Scientist: A phenylalanine on a helix of our target, a BrnT family toxin from Cyanophyceae, offers a binder both its ring and its backbone.

The target sequence is: MERKFILNGITFIWNEEKARQNKIKHKGVTFERAIEAFFDPFLVVVDASRNYEARDAIIAMDKQNYLLFVVHLQQEDDMIRIISARKATRKERNYYEN

The starting nanobody is: EVQLVESGGGVVQPGRSLRLSCAASGFTLSKYHMSWVRQAPGKGLEWIGDINPLGLKQYNPSLKSLVTISRDDSTNTLYLQMNSLRAEDTAIYYCAKIPKSRGGGFGLWGKGTLVTVSS

Predicted structure:
């Protein structure tokens, strides 16, 4: 089942089962938190492609100032599919801060 | 060497449209959060909108129907399209770059371009 959230005029979509699995796999990180990170003015885009699938990720802060690594697919200028979300590693934090 | 130069301002009649340009040099514009801000005579700064590295745009709700932000990566230029101009849109318009990271210091601003909406 697909979920849709609209935040600041941007549509975020995801699969409900993947969101549930992500919360379990990634220590309670929810996709509802992850979409907040897309509005961090210091957001960094990195390549997260795997095998032959093109994917991007952001390294960015949510509203609670947790730094997240969020894998996504941009389907339209105002539509983003969330694939996975987790807290950023120390190395990713260093990249974000430098 | 890092520089933002706004242009496209001038005197226009009410109801007309105008496109402002912000030419960036010394950095890749599309890697940064970029903003448009304006200041009317005798007033404080008013945020117009911004565009992030993903191309996601946000606008001041009071201006959303009247403005569009875009950028051209091949010319390293940011644009502000303004429609149905009113006398109250008379202001100096600035573009601004936010640093790549929180520890990168203060943002960079251009010198501004004056838009005067008058009969």
């Amino acid at each position: 089942m697909e979920r849709k959230f609209i935040l600041n005029g941007i549509t975020f979509i995801w699969n409900e089962e993947k969101a549930r699995q992500n919360k379990i796999k990634h220590k309670g990180v929810t996709f509802e938190r992850a979409i907040e990170a897309f509005f961090d003015p210091f957001l960094v885009v990195v390549d997260a492609s795997r095998n032959y699938e093109a994917r991007d990720a952001i390294i960015a802060m949510d509203k609670q100032n947790y730094l997240l690594f969020v894998v996504h697919l941009q389907q339209e200028d105002d539509m983003i599919r969330i694939i996975s979300a987790r807290k950023a590693t120390r190395k990713e934090r260093n990249y974000y801060e430098n | 060497e890092v520089q933002l130069v706004e242009s496209g301002g001038g005197v226009v009649q009410p109801g007309r449209s105008l496109r402002l340009s912000c030419a960036a040099s010394g950095f890749t514009l599309s890697k940064y959060h970029m903003s448009w801000v304006r200041q009317a005579p005798g007033k404080g700064l008013e945020w117009i909108g911004d565009i992030n590295p993903l191309g996601l745009k946000q606008y001041n709700p009071s201006l959303k129907s009247l403005v569009t932000i875009s950028r051209d990566d091949s010319t390293n230029t940011l644009y502000l399209q303004m429609n149905s101009l009113r006398a109250e849109d008379t202001a100096i318009y600035y573009c601004a770059k936010i640093p790549k990271s929180r520890g990168g210091g203060f943002g960079l601003w251009g010198k501004g371009t004056l838009v005067t909406v008058s009969s």

Colleague: That is target Phe38, numbering sequentially along each chain rather than by an antibody scheme. All the structures and binding outcomes we discuss are computed, not measured.

Scientist: The first round makes N52D, L54D, S101R and R102H in the binder. In CDR2, Asn52 hydrogen-bonds to the target's Phe38 backbone, while Leu54 touches target Phe38, Leu43, Val45 and Ile58 and bonds through its backbone to Gln74. In CDR3, Ser101 meets target Glu97, and Arg102 meets target Asp40, Phe42 and Tyr96. Beneficial, detrimental or neutral?

Colleague: Strongly detrimental, by prediction, so the start remains the running best. No reliable pose emerges. Burying aspartate in a greasy patch is a plausible cause, though any of the four changes could contribute.

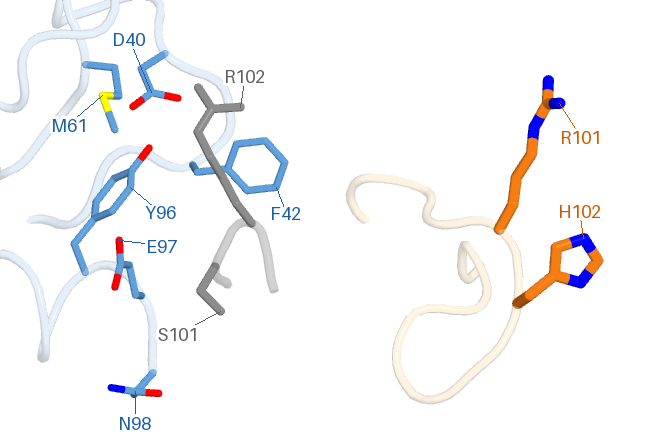
R102H and S101R laid onto the earlier pose near target Asp40, Phe42, Tyr96 and Glu97, with old side chains gray, new ones orange and target residues blue. Each close-up shows one of several predicted models, with close polar atoms joined by dashes; only those that persist from model to model count as bonds in the text.

Scientist: Binder Gly55, in CDR2, has no lasting contact. How does G55R change affinity?

Colleague: It probably leaves predicted affinity unchanged, and is not kept. The arginine forms a salt bridge with target Asp77, but binder Leu54 loses target Leu43 and Ile58, perhaps cancelling the gain.

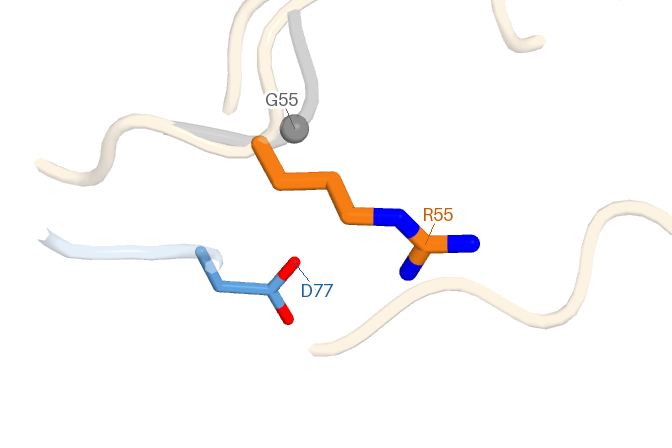
G55R beside target Asp77.

Scientist: Binder His33, in CDR1, rests on target Pro41. What's the verdict on H33Q?

Colleague: Favorable: stronger predicted binding, and a new running best. Glutamine rests on the same proline, so the contacts don't explain the gain. A flexible amide may simply fit more easily than a ring.

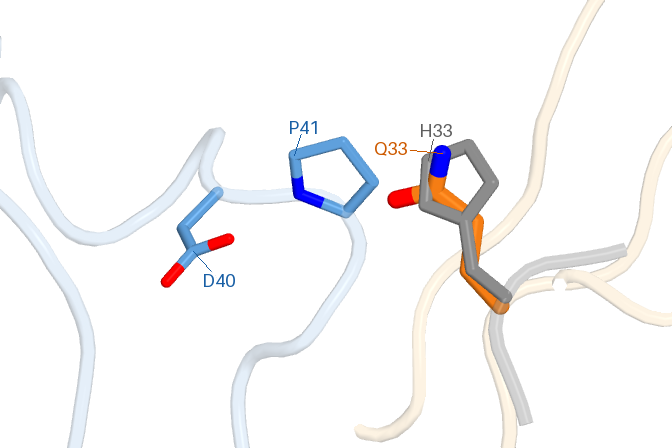
H33Q beside target Asp40 and Pro41.

Scientist: Evaluate Q33Y with K57M. Binder Gln33 sits on target Pro41, and Lys57 in CDR2 grazes target Asn8 and Ile10.

Colleague: Predicted affinity falls sharply, and both are dropped. The binder can't be placed with confidence. Tyrosine may be too bulky beside the proline, but its effect isn't isolated.

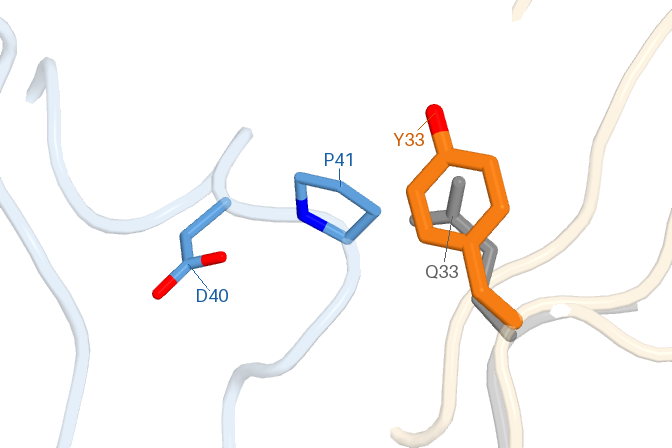
Q33Y beside target Asp40 and Pro41.

Scientist: N52R and L56F replace the asparagine bonded to target Phe38 and a CDR2 leucine nestled among target Ile10, Phe38 and Ile80. Which label fits?

Colleague: Detrimental, by a wide predicted margin, so the running best stands. With no dependable pose, I can only infer that larger side chains crowd the surface around target Phe38.

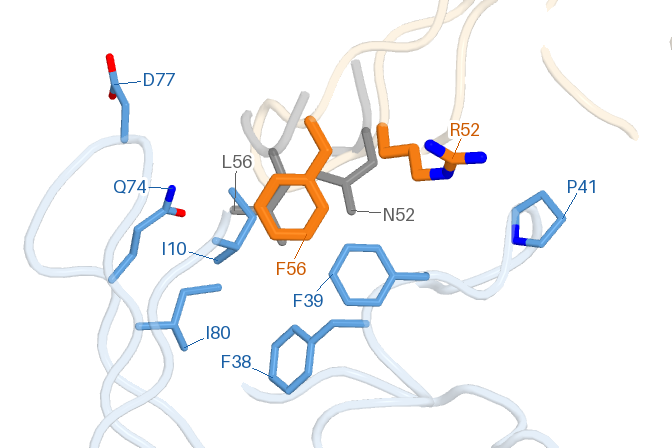
L56F and N52R near target Ile10, Phe38 and Ile80.

Scientist: L56W replaces that same leucine, and Q58Y replaces a CDR2 glutamine that hydrogen-bonds to target Asn8 and lies against Asn8 and Phe39. How does affinity respond?

Colleague: It is expected to drop steeply, and neither is kept. The pose is uncertain. Two large aromatics may not fit where slimmer side chains lie.

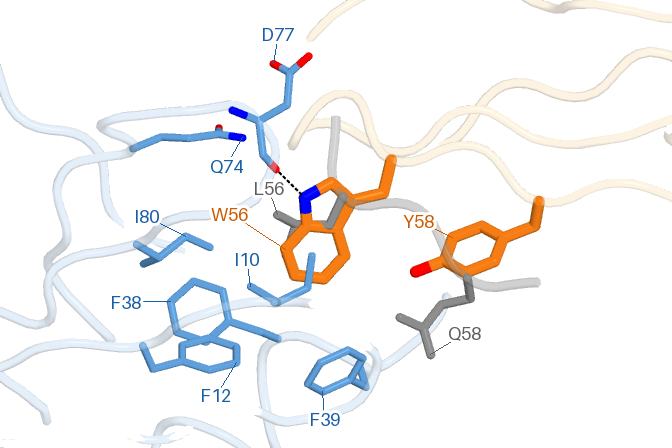
L56W and Q58Y near target Ile10, Phe38, Phe39 and Ile80.

Scientist: Next come Q33L, L54E, K57S and Q58Y. On the target, the old residues meet, respectively, Pro41; Phe38, Val45, Ile58 and Gln74; Asn8 and Ile10, faintly; and Asn8 and Phe39. The verdict?

Colleague: Unfavorable: much weaker predicted binding, so nothing carries forward. No clear pose results. I suspect the glutamate, since shedding water from a charge is costly in a hydrophobic patch.

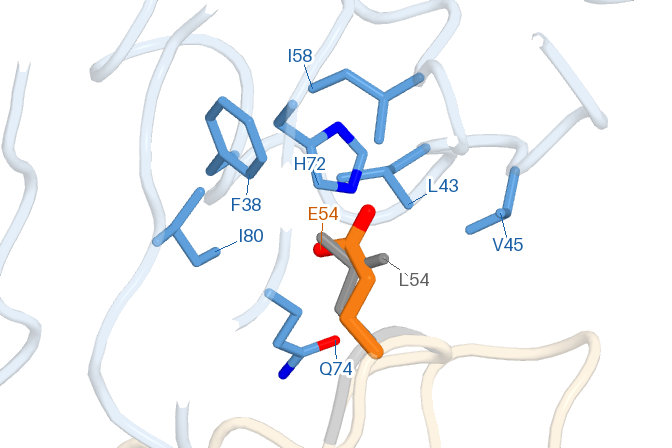
L54E laid onto the earlier pose among target Phe38, Val45, Ile58 and Gln74.

Scientist: Evaluate G55R with P99D. Binder Gly55 now just brushes target Asp77, and Pro99 in CDR3 brushes target Phe42.

Colleague: Predicted affinity increases, and both join the running best. Binder Arg55 forms a salt bridge with target Asp77, while Asp99 still only brushes target Phe42. Next door, binder Lys100 gains packing against target Phe42 and a hydrogen bond to the Tyr96 backbone. Removing proline may let the loop settle, although G55R's neutral result comes from an earlier background, so the credit stays shared.

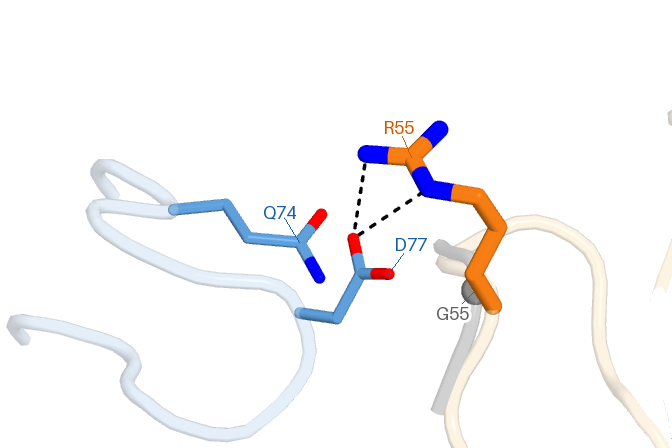
G55R near target Gln74 and Asp77.

Scientist: K100T replaces that lysine, alongside N52D and L54F. Binder Asn52 still bonds to target Phe38, and Leu54 meets target Phe38, Val45 and Gln74. Your label?

Colleague: Heavily detrimental in the prediction, and all three are discarded. There is no trustworthy pose. Both CDR2 and CDR3 may lose their footing, so no single change takes the blame.

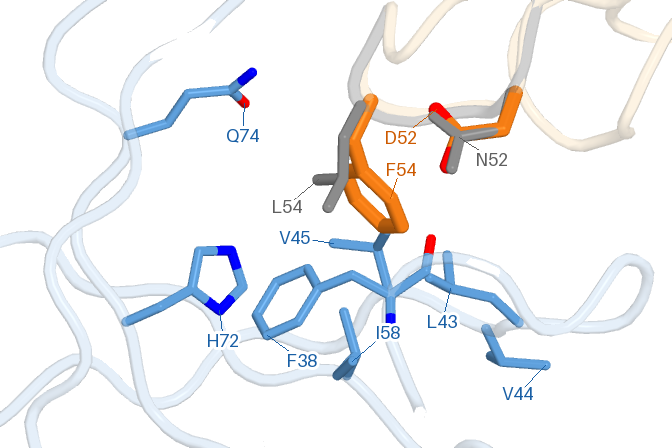
L54F and N52D laid onto the earlier pose near target Phe38, Val45 and Gln74.

Scientist: What do P53H, L54Q, L56W and K57Y do to affinity? Binder Pro53 leans on target Leu43, the two leucines flank target Phe38, and Lys57 skims target Asn8.

Colleague: They probably lower it greatly, as modelled, so the running best stays. No convincing pose appears. Three bulky rings and a polar amide likely spoil a compact hydrophobic loop tip.

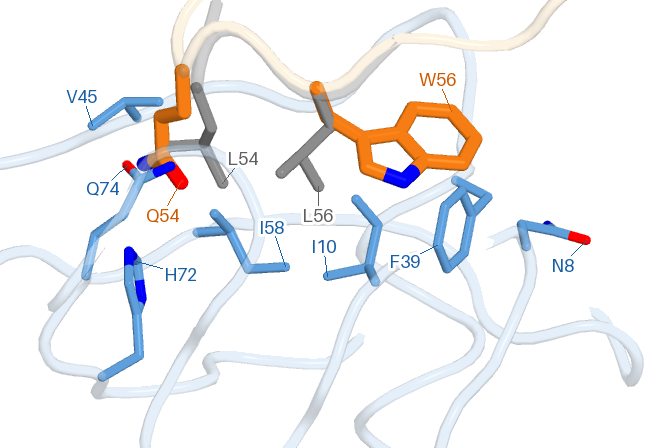
L54Q and L56W laid onto the earlier pose near target Ile10, Val45, Ile58 and Gln74.

Scientist: Binder Gln58 now only grazes target Asn8 and Phe39, and Ser101 has no stable partner. What's the verdict on Q58L with S101R?

Colleague: Indifferent: no real change in predicted binding, and neither is adopted. Leucine packs against target Asn8 and Phe39, while arginine finds no steady contact. The extra packing seems to count for little here.

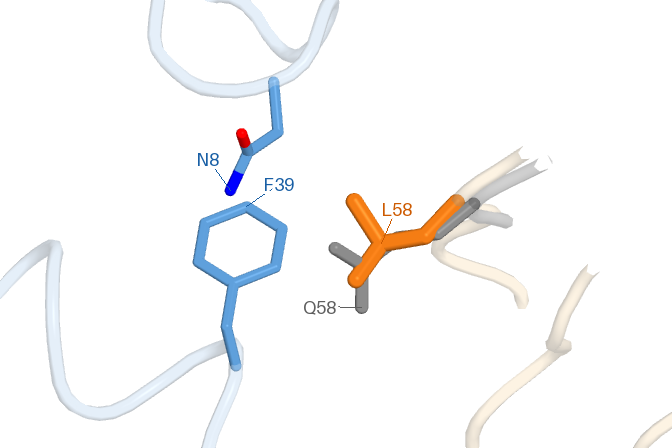
Q58L beside target Asn8 and Phe39.

Scientist: Evaluate P53W alone, replacing the proline on target Leu43.

Colleague: Computed affinity decreases greatly, so proline stays. The variant has no reliable placement. Tryptophan may be too large, or the loop may need proline's rigidity to hold its shape.

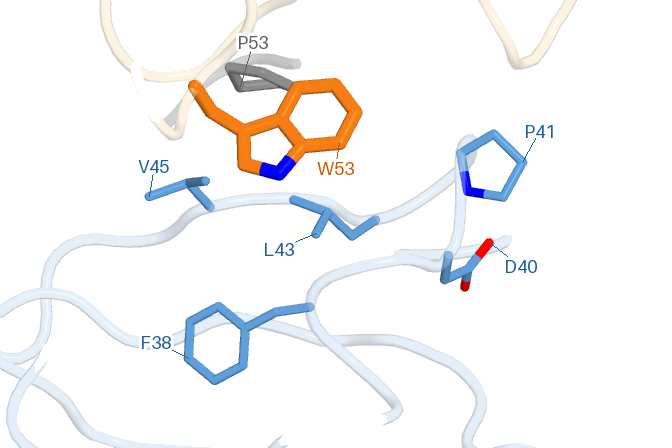
P53W near target Phe38, Pro41 and Leu43.

Scientist: And how would you label L54V? The leucine lies against target Phe38 and Val45, its backbone bonded to Gln74.

Colleague: Severely detrimental to predicted binding, so leucine stays. Even this conservative swap leaves no confident placement. Valine is shorter and branches closer to the backbone, which suggests this patch needs leucine's shape as well as its greasiness.

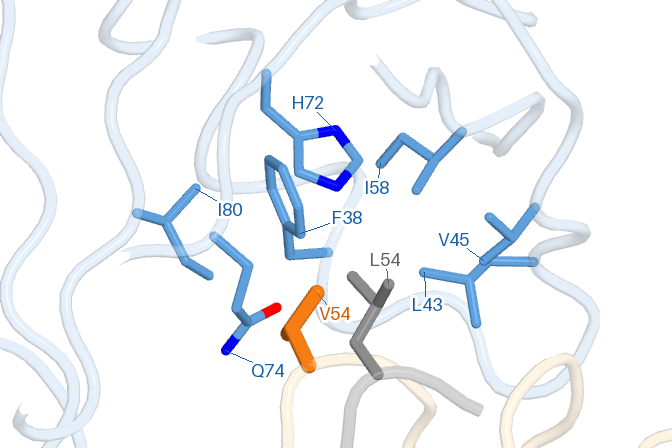
L54V among target Phe38, Leu43, Val45 and Gln74.

Scientist: How about R55K, Q58Y, D99I and K100L? Binder Arg55 pairs with target Asp77, Gln58 skims target Asn8 and Phe39, Asp99 skims target Phe42, and Lys100 holds target Phe42 and Tyr96.

Colleague: They are predicted to lower affinity a great deal, and none is kept. The salt bridge at binder position 55 goes, and Leu100 keeps target Phe42 but loses the Tyr96 hydrogen bond. Binder Ile99 still hardly reaches the target. Those polar losses may outweigh what forms: binder Tyr58 against target Phe39, Leu54 against target Ile58, and a salt bridge from Lys57 to target Asp77.

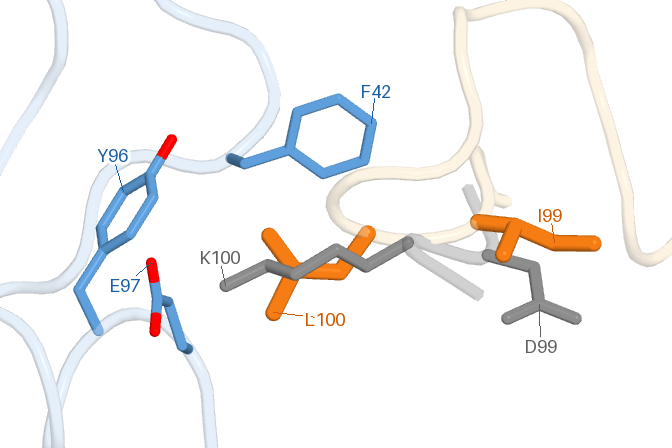
K100L and D99I near target Phe42, Tyr96 and Glu97.

Scientist: Now Q58L, I98S, K100R and R102A. Binder Gln58 and Lys100 sit as before, Ile98 in CDR3 presses on target Phe42, and Arg102 no longer has a steady contact. The verdict?

Colleague: Favorable: stronger modelled binding, and all four enter the running best. Binder Leu58 packs against target Asn8 and Phe39. Arg100 lies against both target Phe42 and Tyr96, keeping the backbone bond. Ser98 only grazes target Pro41 and Phe42, and Ala102 has no partner. Broader aromatic packing may help, but no change is isolated.

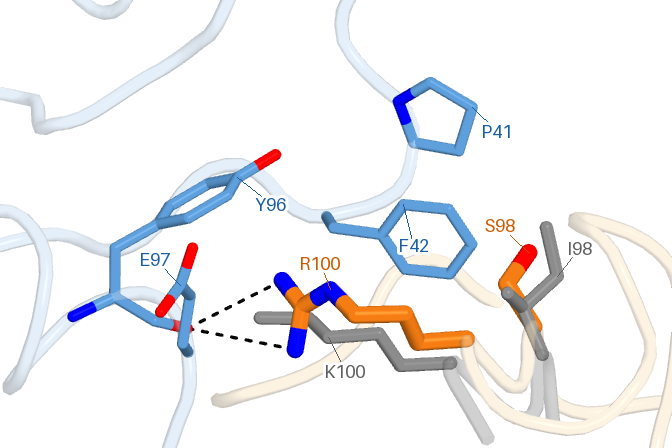
K100R and I98S near target Pro41, Phe42 and Tyr96.

Scientist: Evaluate D99M, where the aspartate scarcely reaches target Phe42.

Colleague: No discernible effect on predicted affinity, so aspartate remains. Methionine reaches no better, suggesting this side chain matters little. Binder Leu54 loses its contact with target Leu43, and Arg55 its salt bridge, at no evident net cost.

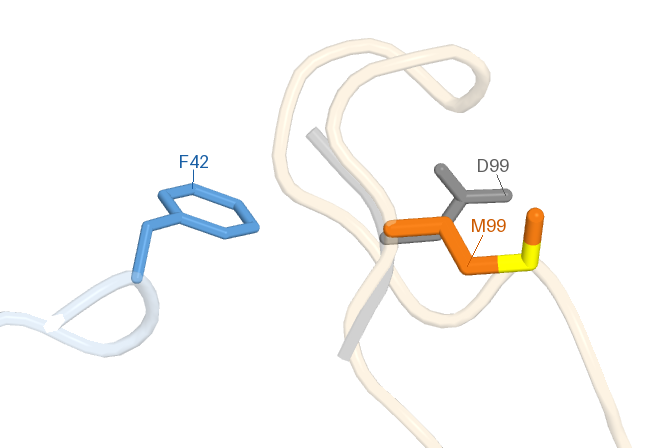
D99M beside target Phe42.

Scientist: Choose a label for N52S with K57F. Binder Asn52 bonds to the target's Phe38 backbone, and Lys57 lightly touches target Asn8, Ile10 and Asp77.

Colleague: Very detrimental, as computed, and both are dropped. Serine makes no lasting contact, phenylalanine only brushes target Asn8, and binder Arg55 loses its salt bridge. Serine is probably too short for the backbone bond, though K57F may share the blame.

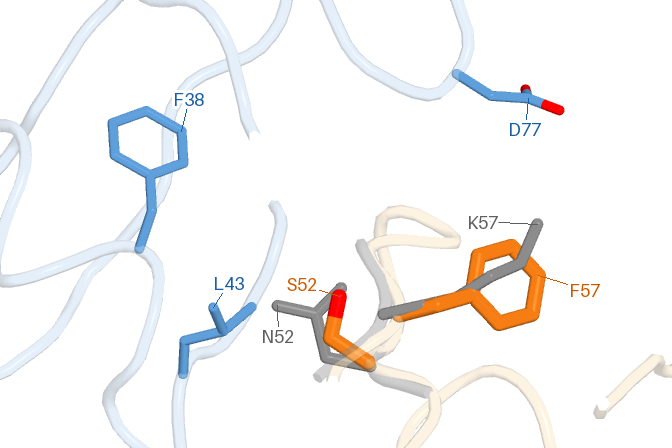
K57F and N52S near target Phe38, Leu43 and Asp77.

Scientist: How do Q33Y, N52I, S98Y and R100K change affinity? On the target, the old residues meet, respectively, Pro41; the Phe38 backbone; Pro41 and Phe42, faintly; and Phe42 and Tyr96.

Colleague: The prediction is a steep fall, leaving the running best in place. The pose is unresolved. Isoleucine's side chain cannot hydrogen-bond, and two tyrosines may crowd target Pro41.

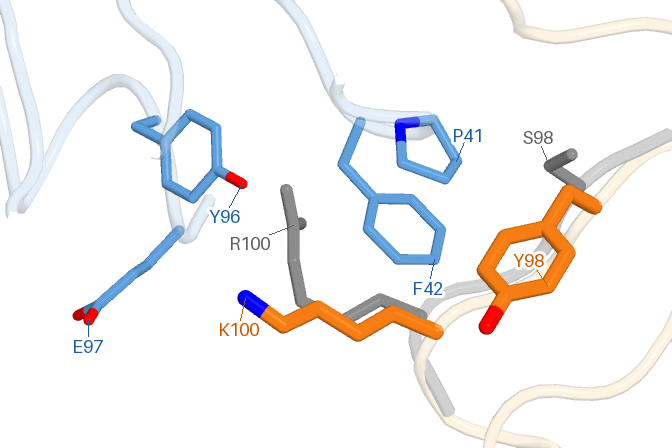
R100K and S98Y laid onto the earlier pose near target Pro41, Phe42 and Tyr96.

Scientist: What's the verdict on R100K with S101R and F106L? Binder Arg100 holds target Phe42 and Tyr96, while Ser101 and Phe106, also in CDR3, touch nothing consistently.

Colleague: Favorable: stronger predicted binding, and all three are kept. Lysine retains arginine's contacts, and the other two positions stay unengaged. Binder Ser98 now rests on target Phe42, while Leu54 loses target Leu43 and Arg55 its salt bridge. These contacts don't readily explain the gain.

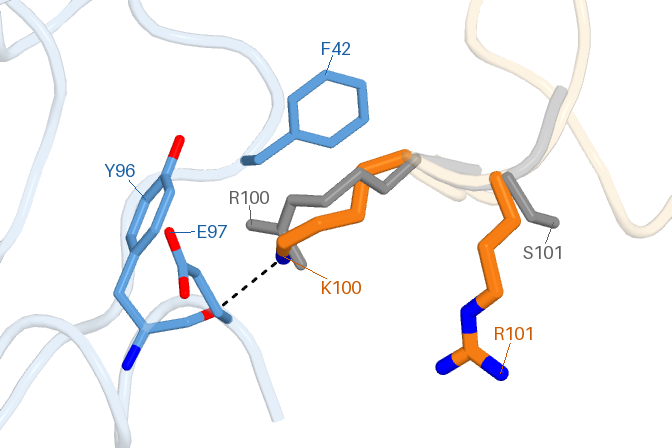
R100K and S101R near target Phe42, Tyr96 and Glu97.

Scientist: Which design is best overall?

Colleague: That one, with a confident modelled interface and predicted binding far better than the start. It carries H33Q, G55R, Q58L, I98S, P99D, S101R, R102A and F106L.

Its sequence is: EVQLVESGGGVVQPGRSLRLSCAASGFTLSKYQMSWVRQAPGKGLEWIGDINPLRLKLYNPSLKSLVTISRDDSTNTLYLQMNSLRAEDTAIYYCAKSDKRAGGGLGLWGKGTLVTVSS

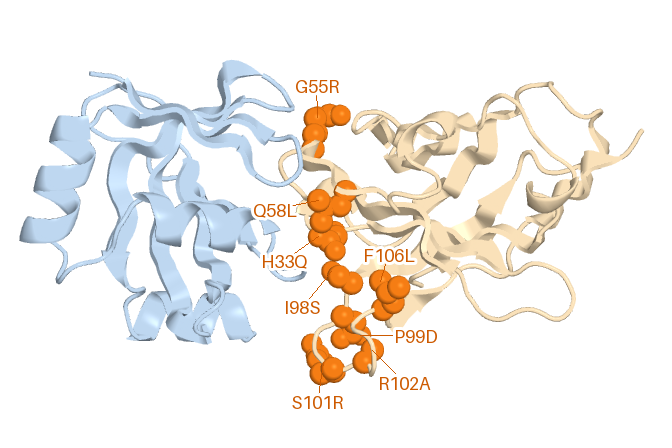
The whole final complex, with the target pale blue, the binder pale orange and side chains that differ from the start as orange spheres.

Scientist: So what does this target want from a binder?

Colleague: The predictions favor a closely fitted CDR2 around target Phe38. That means binder Asn52 bonding to its backbone, Pro53 on target Leu43, and leucines at 54 and 56 against the hydrophobic surface. Single changes support Pro53 and Leu54, while the case for Asn52 and Leu56 rests on combinations.

Around that core, they favor binder Gln33 on target Pro41, and lysine or arginine at binder 100, long enough to lie along target Phe42 and bond to the Tyr96 backbone. Binder Arg55 by target Asp77, Leu58 on target Phe39 and a small Ser98 by target Phe42 all fit, though none shows a gain alone. The predictions argue against charged or reshaped side chains at binder 54, losing the hydrogen bond at 52, and bulky aromatics at 53 or, less certainly, at 33 and 56 through 58.